Q: The target is a DUF1330 domain-containing protein from Vibrio aestuarianus: MYEFLVGLEVSNDEVYSDYRSAMKPILKSFGGSFGFDFVVSEVLLSEVDDPINRVFTIRFPSQTAAEAFFSDSEYLKIKAQYFDASVSHTTIISSYEKAT

The starting binder is a nanobody, numbered sequentially along its chain: QVQLQESGGGLVQAGGSLRLSCAASGYTDSTLQYGWYRQAPGKEREFVAAITSEGSTDYADSVKGRFTISRDNAKNTVYLQMNSLKPEDTAVYYCAALDRRLYLSNYWGQGTQVTVSS

Co-folded model of the target and the binder:
Amino acid sequence: MYEFLVGLEVSNDEVYSDYRSAMKPILKSFGGSFGFDFVVSEVLLSEVDDPINRVFTIRFPSQTAAEAFFSDSEYLKIKAQYFDASVSHTTIISSYEKAT
Amino acid sequence: QVQLQESGGGLVQAGGSLRLSCAASGYTDSTLQYGWYRQAPGKEREFVAAITSEGSTDYADSVKGRFTISRDNAKNTVYLQMNSLKPEDTAVYYCAALDRRLYLSNYWGQGTQVTVSS
Repeated sequence: MYEFLVGLEVSNDEVYSDYRSAMKPILKSFGGSFGFDFVVSEVLLSEVDDPINRVFTIRFPSQTAAEAFFSDSEYLKIKAQYFDASVSHTTIISSYEKAT
Repeated sequence: QVQLQESGGGLVQAGGSLRLSCAASGYTDSTLQYGWYRQAPGKEREFVAAITSEGSTDYADSVKGRFTISRDNAKNTVYLQMNSLKPEDTAVYYCAALDRRLYLSNYWGQGTQVTVSS
């Protein structure tokens, strides 16, 4: 299983919620899922200057499945319309192989 | 690394037209997807238009039929033709580029001001 630990600065909660609703069926069709999903109350320490107010993990059966999802034409329409309009900064904190 | 520079903004009367340009430099190629976004003072950033590396386009409902996104891969440049402009179109317009290999990350331009007077 391949997993990403992601921090975001969400600037528009309503539009970001629309992103999650629209992308979830497509994510599932690639075998992907969320693991953890947190609203951040306070950042105590960060290696980056960009704000982080949301942290989640997103996982796939393999790195190849992740690459296919993030390149999918229907997903990219949803990302452009909702994610890119509602997220000011994206921090990929880590990516790694994860034992199932 | 991709760097984006918007141009073509300015002051125009309602019903007028403007053409925005976004020049991409650095690690550019024909695989980039581009988008235009806008933000008015005191409002949230909103989607305007996107164009895939294959040339497929998508538009916000508020601009359909008035705005056209296009790309010139030889020049690594993306355009937004804005016709029938309304005061509600007044905003800073931002260009974004997505390399499919960067997952959730985008490159952003610094923005260009469009002001539509009534």

How does it sit?

A: In CDR3, Tyr103 and Leu104 lie against a largely hydrophobic patch between the target's strands and helices, while Asn106 hydrogen-bonds to the target's Lys79 and Asp84. The framework helps: Tyr37 and Phe47 rest on the target's helix around Ala80, and Arg45 bonds to the target backbone at Asp84 and Val87. All structures and binding changes here are computed, not measured.

Q: The binder's Asp58 grazes the target's Gln81, Leu98 touches Leu76 and Lys79, and Tyr103 touches Phe4, Glu67 and Phe70. Is predicted binding impaired by D58A/L98G/Y103G?

A: Yes, severely, and no reliable pose emerges. Stripping away two large side chains probably costs hydrophobic contact, though the replacements cannot be judged separately.

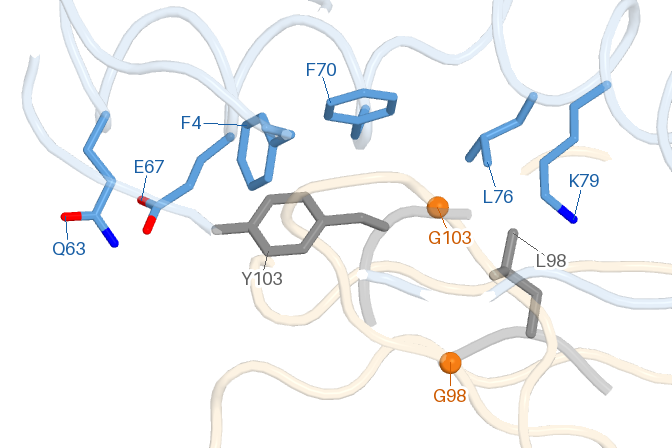
Y103G and L98G near the target's Phe4, Phe70 and Leu76, with old side chains gray, new ones orange and target residues blue. Only one of the repeated predictions is pictured each time, with dashes for its possible hydrogen bonds; the discussion ignores those that don't recur across predictions.

Q: Y103N/N106D alters the binder's ring on the target's Phe70 and its amide at Lys79 and Asp84. Summarise the predicted consequence.

A: Greatly reduced binding, with no trustworthy placement. Asparagine may be too polar for the phenylalanine patch, and aspartate may repel the target's Asp84.

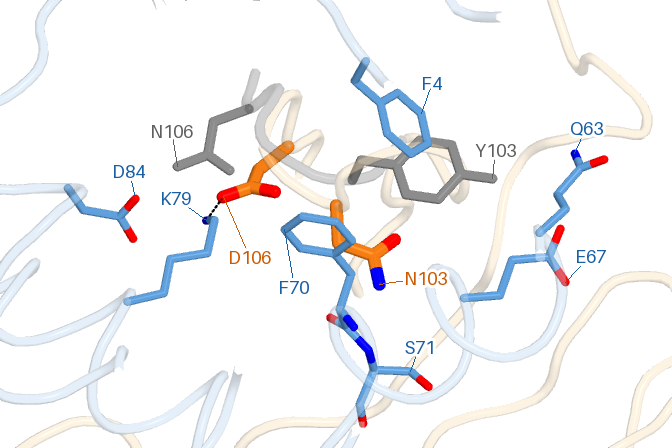
Y103N and N106D near the target's Phe70, Lys79 and Asp84.

Q: The binder's Asp58 only brushes the target's Gln81, and Ser105 has no lasting contact. What is expected of D58T/S105Q?

A: Enhanced binding, so this becomes the best design so far. Gln105 bonds to the target's Thr90 backbone and lies against Thr90 and Ile92, while Thr58 skims Lys77 and Gln81. Reaching the strand may help, as may shedding a charge.

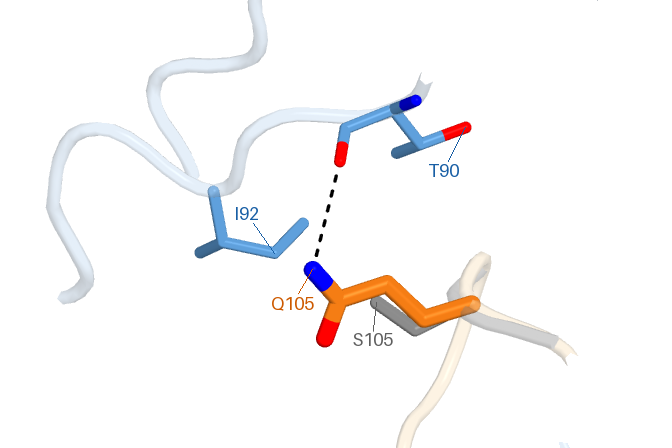
S105Q beside the target's Thr90 and Ile92.

Q: The binder's Ala50 grazes the target's Ala80, and Leu104 sits on Val6, Phe70 and Phe83. Is A50F/L104S predicted to be deleterious?

A: No, it is about neutral, and is not kept. Ser104 makes no steady contact, but the pose shifts and Phe50 meets the target's Leu76, Lys77 and Ala80. New packing may offset what is lost.

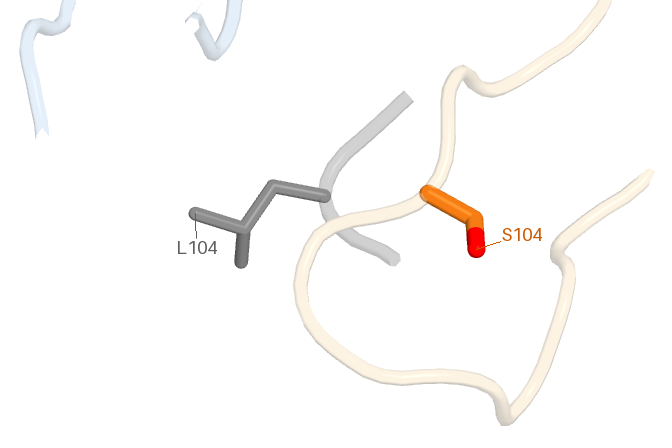
L104S, with the earlier binder superimposed on the mutant's pose.

Q: The binder's Gln33 bonds to the target's Leu76 backbone, and Ala50 is barely engaged. How would the modelled affinity of Q33R/A50L compare?

A: Much lower. Arg33 bonds to the target's Ser71 backbone instead and Leu50 touches Leu76, Lys77 and Ala80, but the binder's Leu98 leaves Leu76. Two larger side chains may crowd this helix.

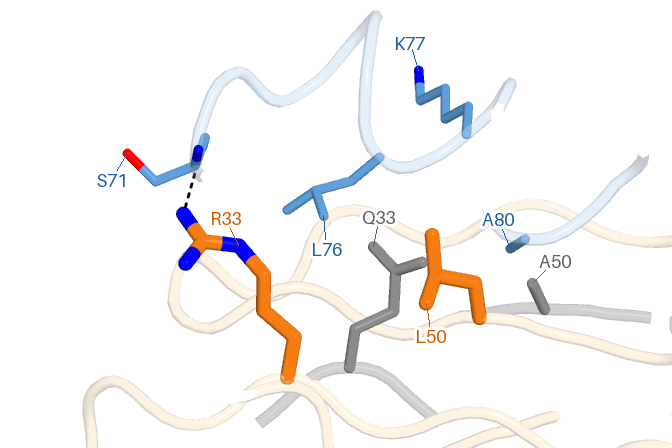
Q33R and A50L near the target's Ser71, Leu76, Lys77 and Ala80.

Q: The binder's Leu104 occupies the hydrophobic patch and Asn106 bonds to the target's Lys79 and Asp84. Does L104F/N106D impair predicted binding?

A: Yes, badly, leaving no dependable pose. Aspartate beside the target's Asp84 is again a suspect, so this says little about the ring at 104.

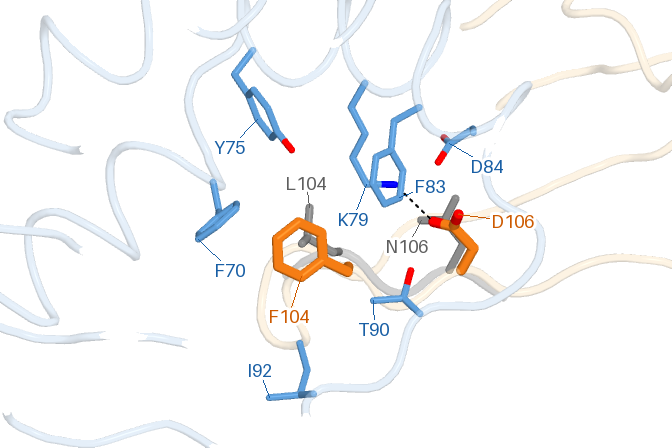
L104F and N106D near the target's Phe70, Phe83 and Asp84.

Q: Y103H/L104A/N106P replaces both binder residues on the target's Phe70 and the one bonded to Asp84. What is the computed consequence?

A: Sharply reduced binding, and the pose is uncertain. The mutant probably loses hydrophobic bulk and hydrogen bonding together, and proline may distort the loop.

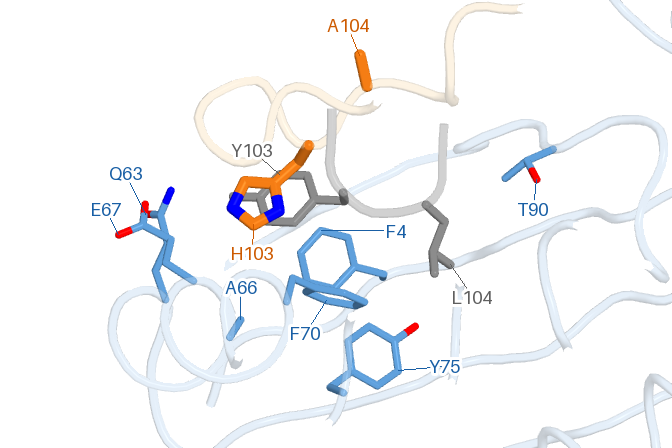
L104A and Y103H superimposed on the earlier pose, near the target's Phe4 and Phe70.

Q: What is the expected effect of N106H alone, replacing the binder's link to the target's Lys79 and Asp84?

A: Greatly diminished binding. His106 still bonds to the target's Asp84 and trades Lys79 for the Val87 backbone. The ring may fit less well than a compact amide, even with hydrogen bonds available.

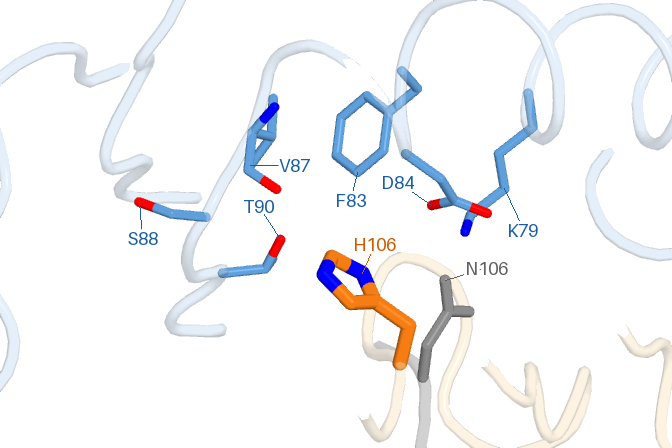
N106H near the target's Lys79, Asp84 and Val87.

Q: The binder's Gln105 bonds to the target's Thr90 backbone, and Asn106 to Lys79 and Asp84. Is Q105N/N106H deleterious in the predictions?

A: Yes, strongly. The shorter Asn105 only skims the target's Lys79 and Thr90, while His106 holds Asp84. Histidine could account for the drop, given its effect alone.

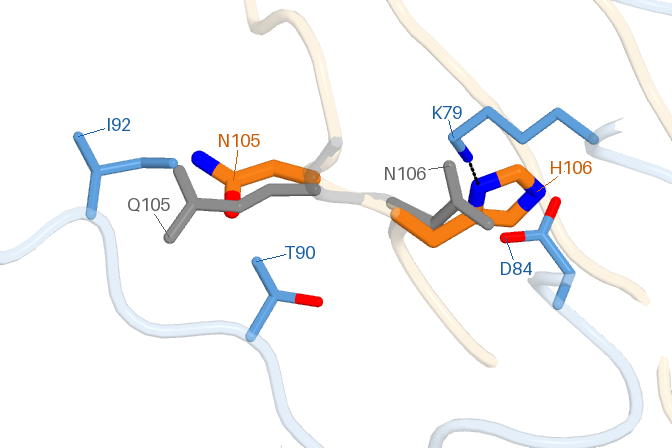
N106H and Q105N near the target's Lys79, Asp84 and Thr90.

Q: The binder's Ser30, in CDR1, has no stable target contact. How would predicted affinity compare with only S30G changed?

A: It is higher, and the mutant becomes the best design so far. Gly30 makes no steady contact either, but the binder's Leu32 now meets the target's Ser71 and the Leu104 backbone bonds to Lys79, while Leu98 leaves Leu76 and Arg100 leaves Ser71. Glycine may let the loop settle differently.

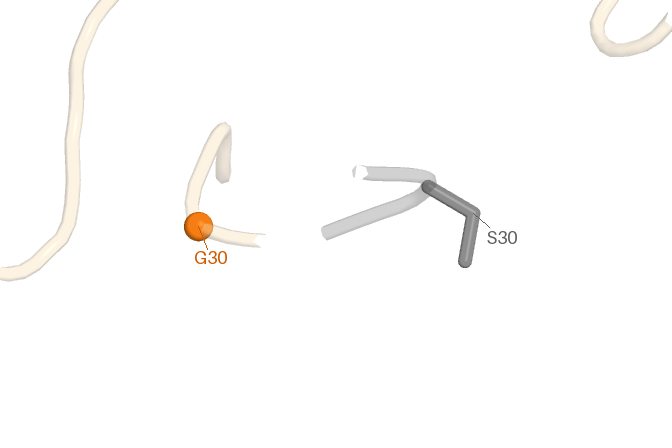
S30G, with the earlier binder superimposed on the mutant's pose.

Q: The binder's Ser56 bonds to the target's Lys77, Thr58 grazes Lys77 and Gln81, and Asn106 bonds to Asp84. Is modelled binding impaired by S56G/T58S/N106T?

A: Yes. Thr106 bonds to the target's Lys79 and Asp84, but both CDR2 positions lose touch, and the contacts gained with S30G disappear. Those losses may outweigh the extra bond.

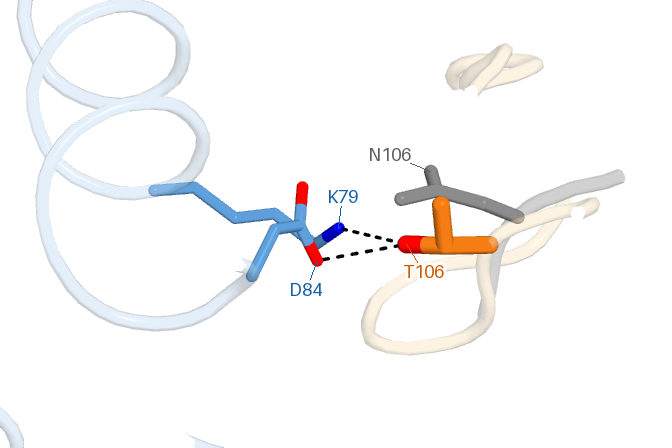
N106T beside the target's Lys79 and Asp84.

Q: The binder's Gln105 rests on the target's Thr90 and bonds to its backbone. Summarise the prediction for Q105H.

A: Reduced binding. His105 lies against the target's Ile92 without that bond, and the binder's Leu32 and Tyr37 lose their packing on Ser71 and Ala80. A rigid ring may sit awkwardly along this strand.

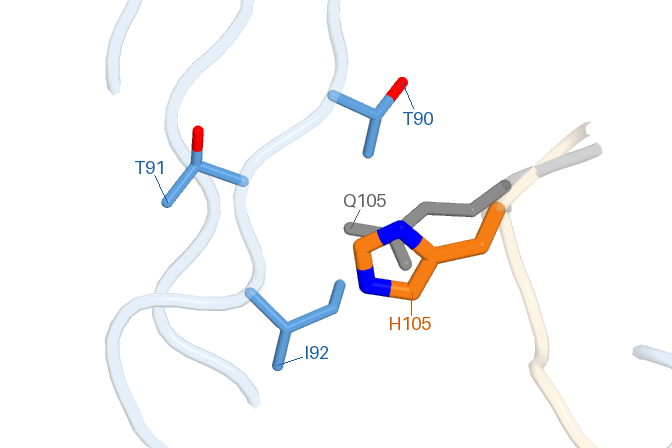
Q105H beside the target's Thr90 and Ile92.

Q: The binder's Ser56 and Gln105 bond to the target's Lys77 and Thr90 respectively. What is the expected effect of S56I/Q105S?

A: Enhanced binding, making this the best design so far. Both bonds go: Ile56 brushes the target's Ser73 and Lys77, and the restored Ser105 brushes Lys79 and Thr90. The contacts do not explain the gain, but neither bond appears essential.

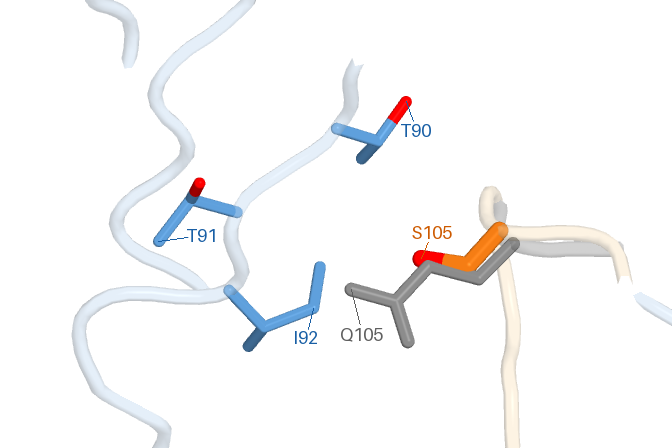
Q105S near the target's Thr90 and Ile92.

Q: The binder's Ile56 and Ser105 lightly touch the target near Lys77 and Lys79. Is I56R/S105D predicted to be deleterious?

A: Yes, markedly, and no convincing pose is found. Arginine may repel the target's Lys77, or aspartate may be costly to bury beside the hydrophobic patch.

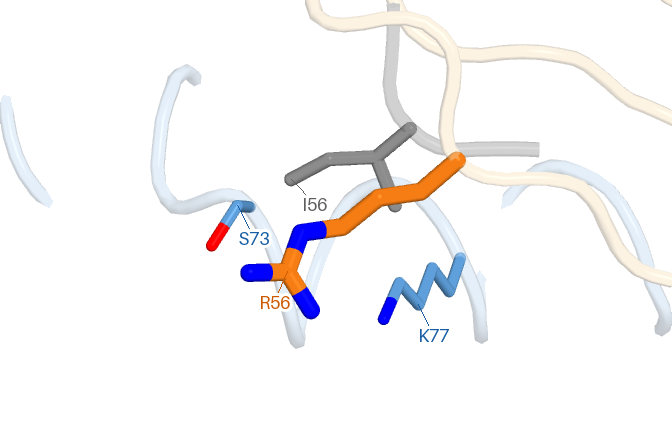
I56R near the target's Ser73 and Lys77.

Q: The binder's Tyr103 covers the target's Phe4 and Phe70, and Leu104 covers Val6, Phe70 and Phe83. How would computed affinity compare for Y103I/L104M?

A: Far lower. Ile103 keeps both partners, and Met104 adds the target's Phe56 while its backbone bond moves from Lys79 to Thr90. The binder's Leu32 and Leu98 lose Ser71 and Lys79. Shape may matter here as well as hydrophobicity.

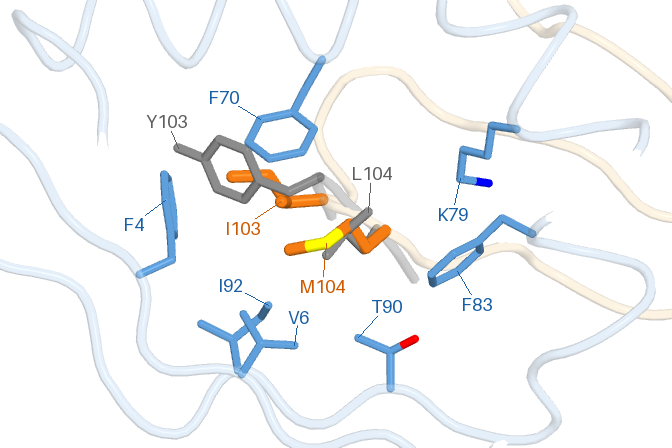
L104M and Y103I near the target's Phe4, Val6, Phe70 and Phe83.

Q: The binder's Tyr103 lies on the target's Phe4 and Phe70, and Asn106 bonds to Lys79 and Asp84. Does Y103P/N106R impair predicted binding?

A: Yes, heavily. Pro103 still touches both rings, and Arg106 forms a salt bridge with the target's Asp84 and backbone bonds with Val87 and Ser88. However, the binder's Arg45 loses its bonds to Asp84 and Val87, suggesting that the arginines compete.

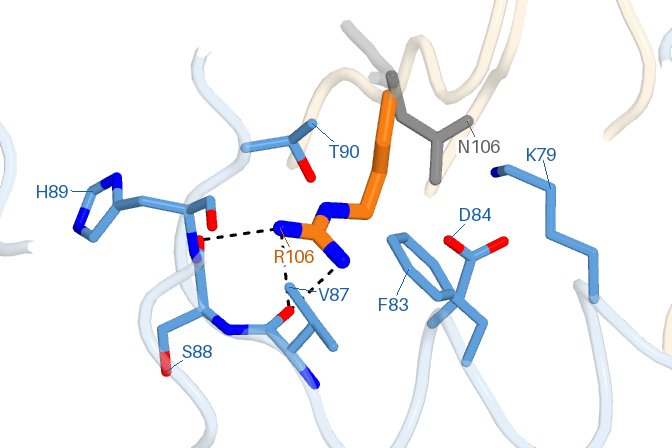
N106R near the target's Asp84, Val87 and Ser88.

Q: The binder's Ile56 grazes the target's Ser73 and Lys77, Tyr59 has no steady contact, and Leu104 sits in the hydrophobic patch. Summarise the prediction for I56F/Y59F/L104Y.

A: Greatly reduced binding. Tyr104 adds the target's Phe56, Thr90 and Ile92, but the binder's Phe56 only skims Lys77 and Phe59 stays unengaged. Its Leu32 and Gln33 lose packing on the target's Ser71 and Leu76, which may cost more than the ring gains.

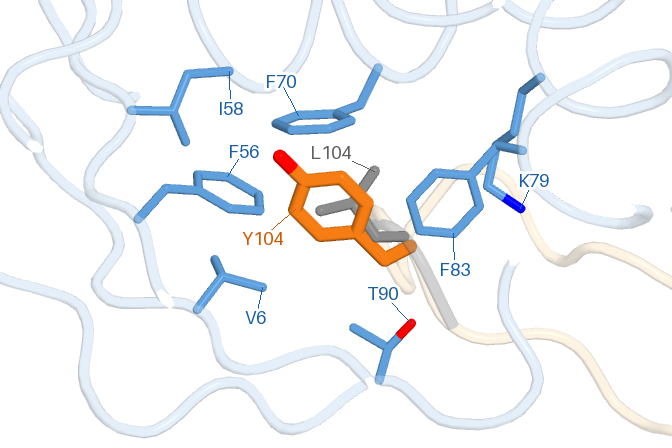
L104Y among the target's Val6, Phe56, Phe70, Phe83 and Thr90.

Q: The binder's Asp29 and Thr31 have no lasting contacts, and Leu104 touches the target's Val6, Phe70 and Phe83. What is expected of D29G/T31I/L104Y?

A: Enhanced binding, and the mutant is kept. Gly29 and Ile31 remain unengaged, while Tyr104 adds the target's Phe56 and Thr90, and Tyr103 reaches Ile92. The binder's Asn106 lets go of Lys79, and Tyr37 packs less on Ala80. Tyrosine may fill the patch better, but its opposite outcomes in two mutants show that the accompanying replacements matter.

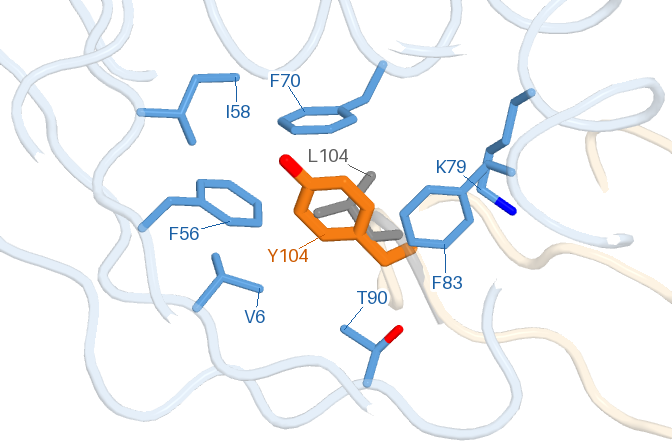
L104Y against the target's Val6, Phe56, Phe70, Phe83 and Thr90.

Q: Which design is best overall?

A: That mutant, which carries D29G/S30G/T31I/S56I/D58T/L104Y relative to the start. It is predicted to bind far better, with a confidently modelled interface.

Its sequence is: QVQLQESGGGLVQAGGSLRLSCAASGYTGGILQYGWYRQAPGKEREFVAAITSEGITTYADSVKGRFTISRDNAKNTVYLQMNSLKPEDTAVYYCAALDRRLYYSNYWGQGTQVTVSS

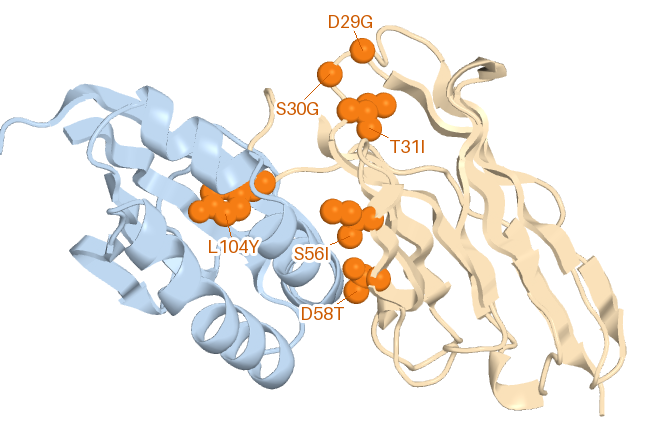
The final complex, with the target pale blue, the binder pale orange and side chains differing from the start as orange spheres.

Q: What does this target want from a binder?

A: The predictions favor tyrosine at binder position 103, on the target's Phe4 and Phe70, and a large hydrophobic side chain at 104, leucine or, in a suitable background, tyrosine. They favor asparagine at 106, bonded to the target's Asp84. Every mutant replacing Tyr103 or Asn106 fares worse, though only N106H is tested alone.

The favored designs keep the binder's Gln33 and Leu98 on the target's Leu76 and Lys79, and framework Tyr37, Arg45 and Phe47 along the stretch from Ala80 to Val87. Glycine at binder position 30 helps, apparently indirectly. Isoleucine at 56, threonine at 58 and serine or glutamine at 105 all appear in improved designs.

The predictions argue against histidine at 105 or 106 and, less directly, against aspartate at either, arginine at 56 or 106, and extra bulk at 33 and 50 together. Added contacts are a poor guide when they displace existing ones.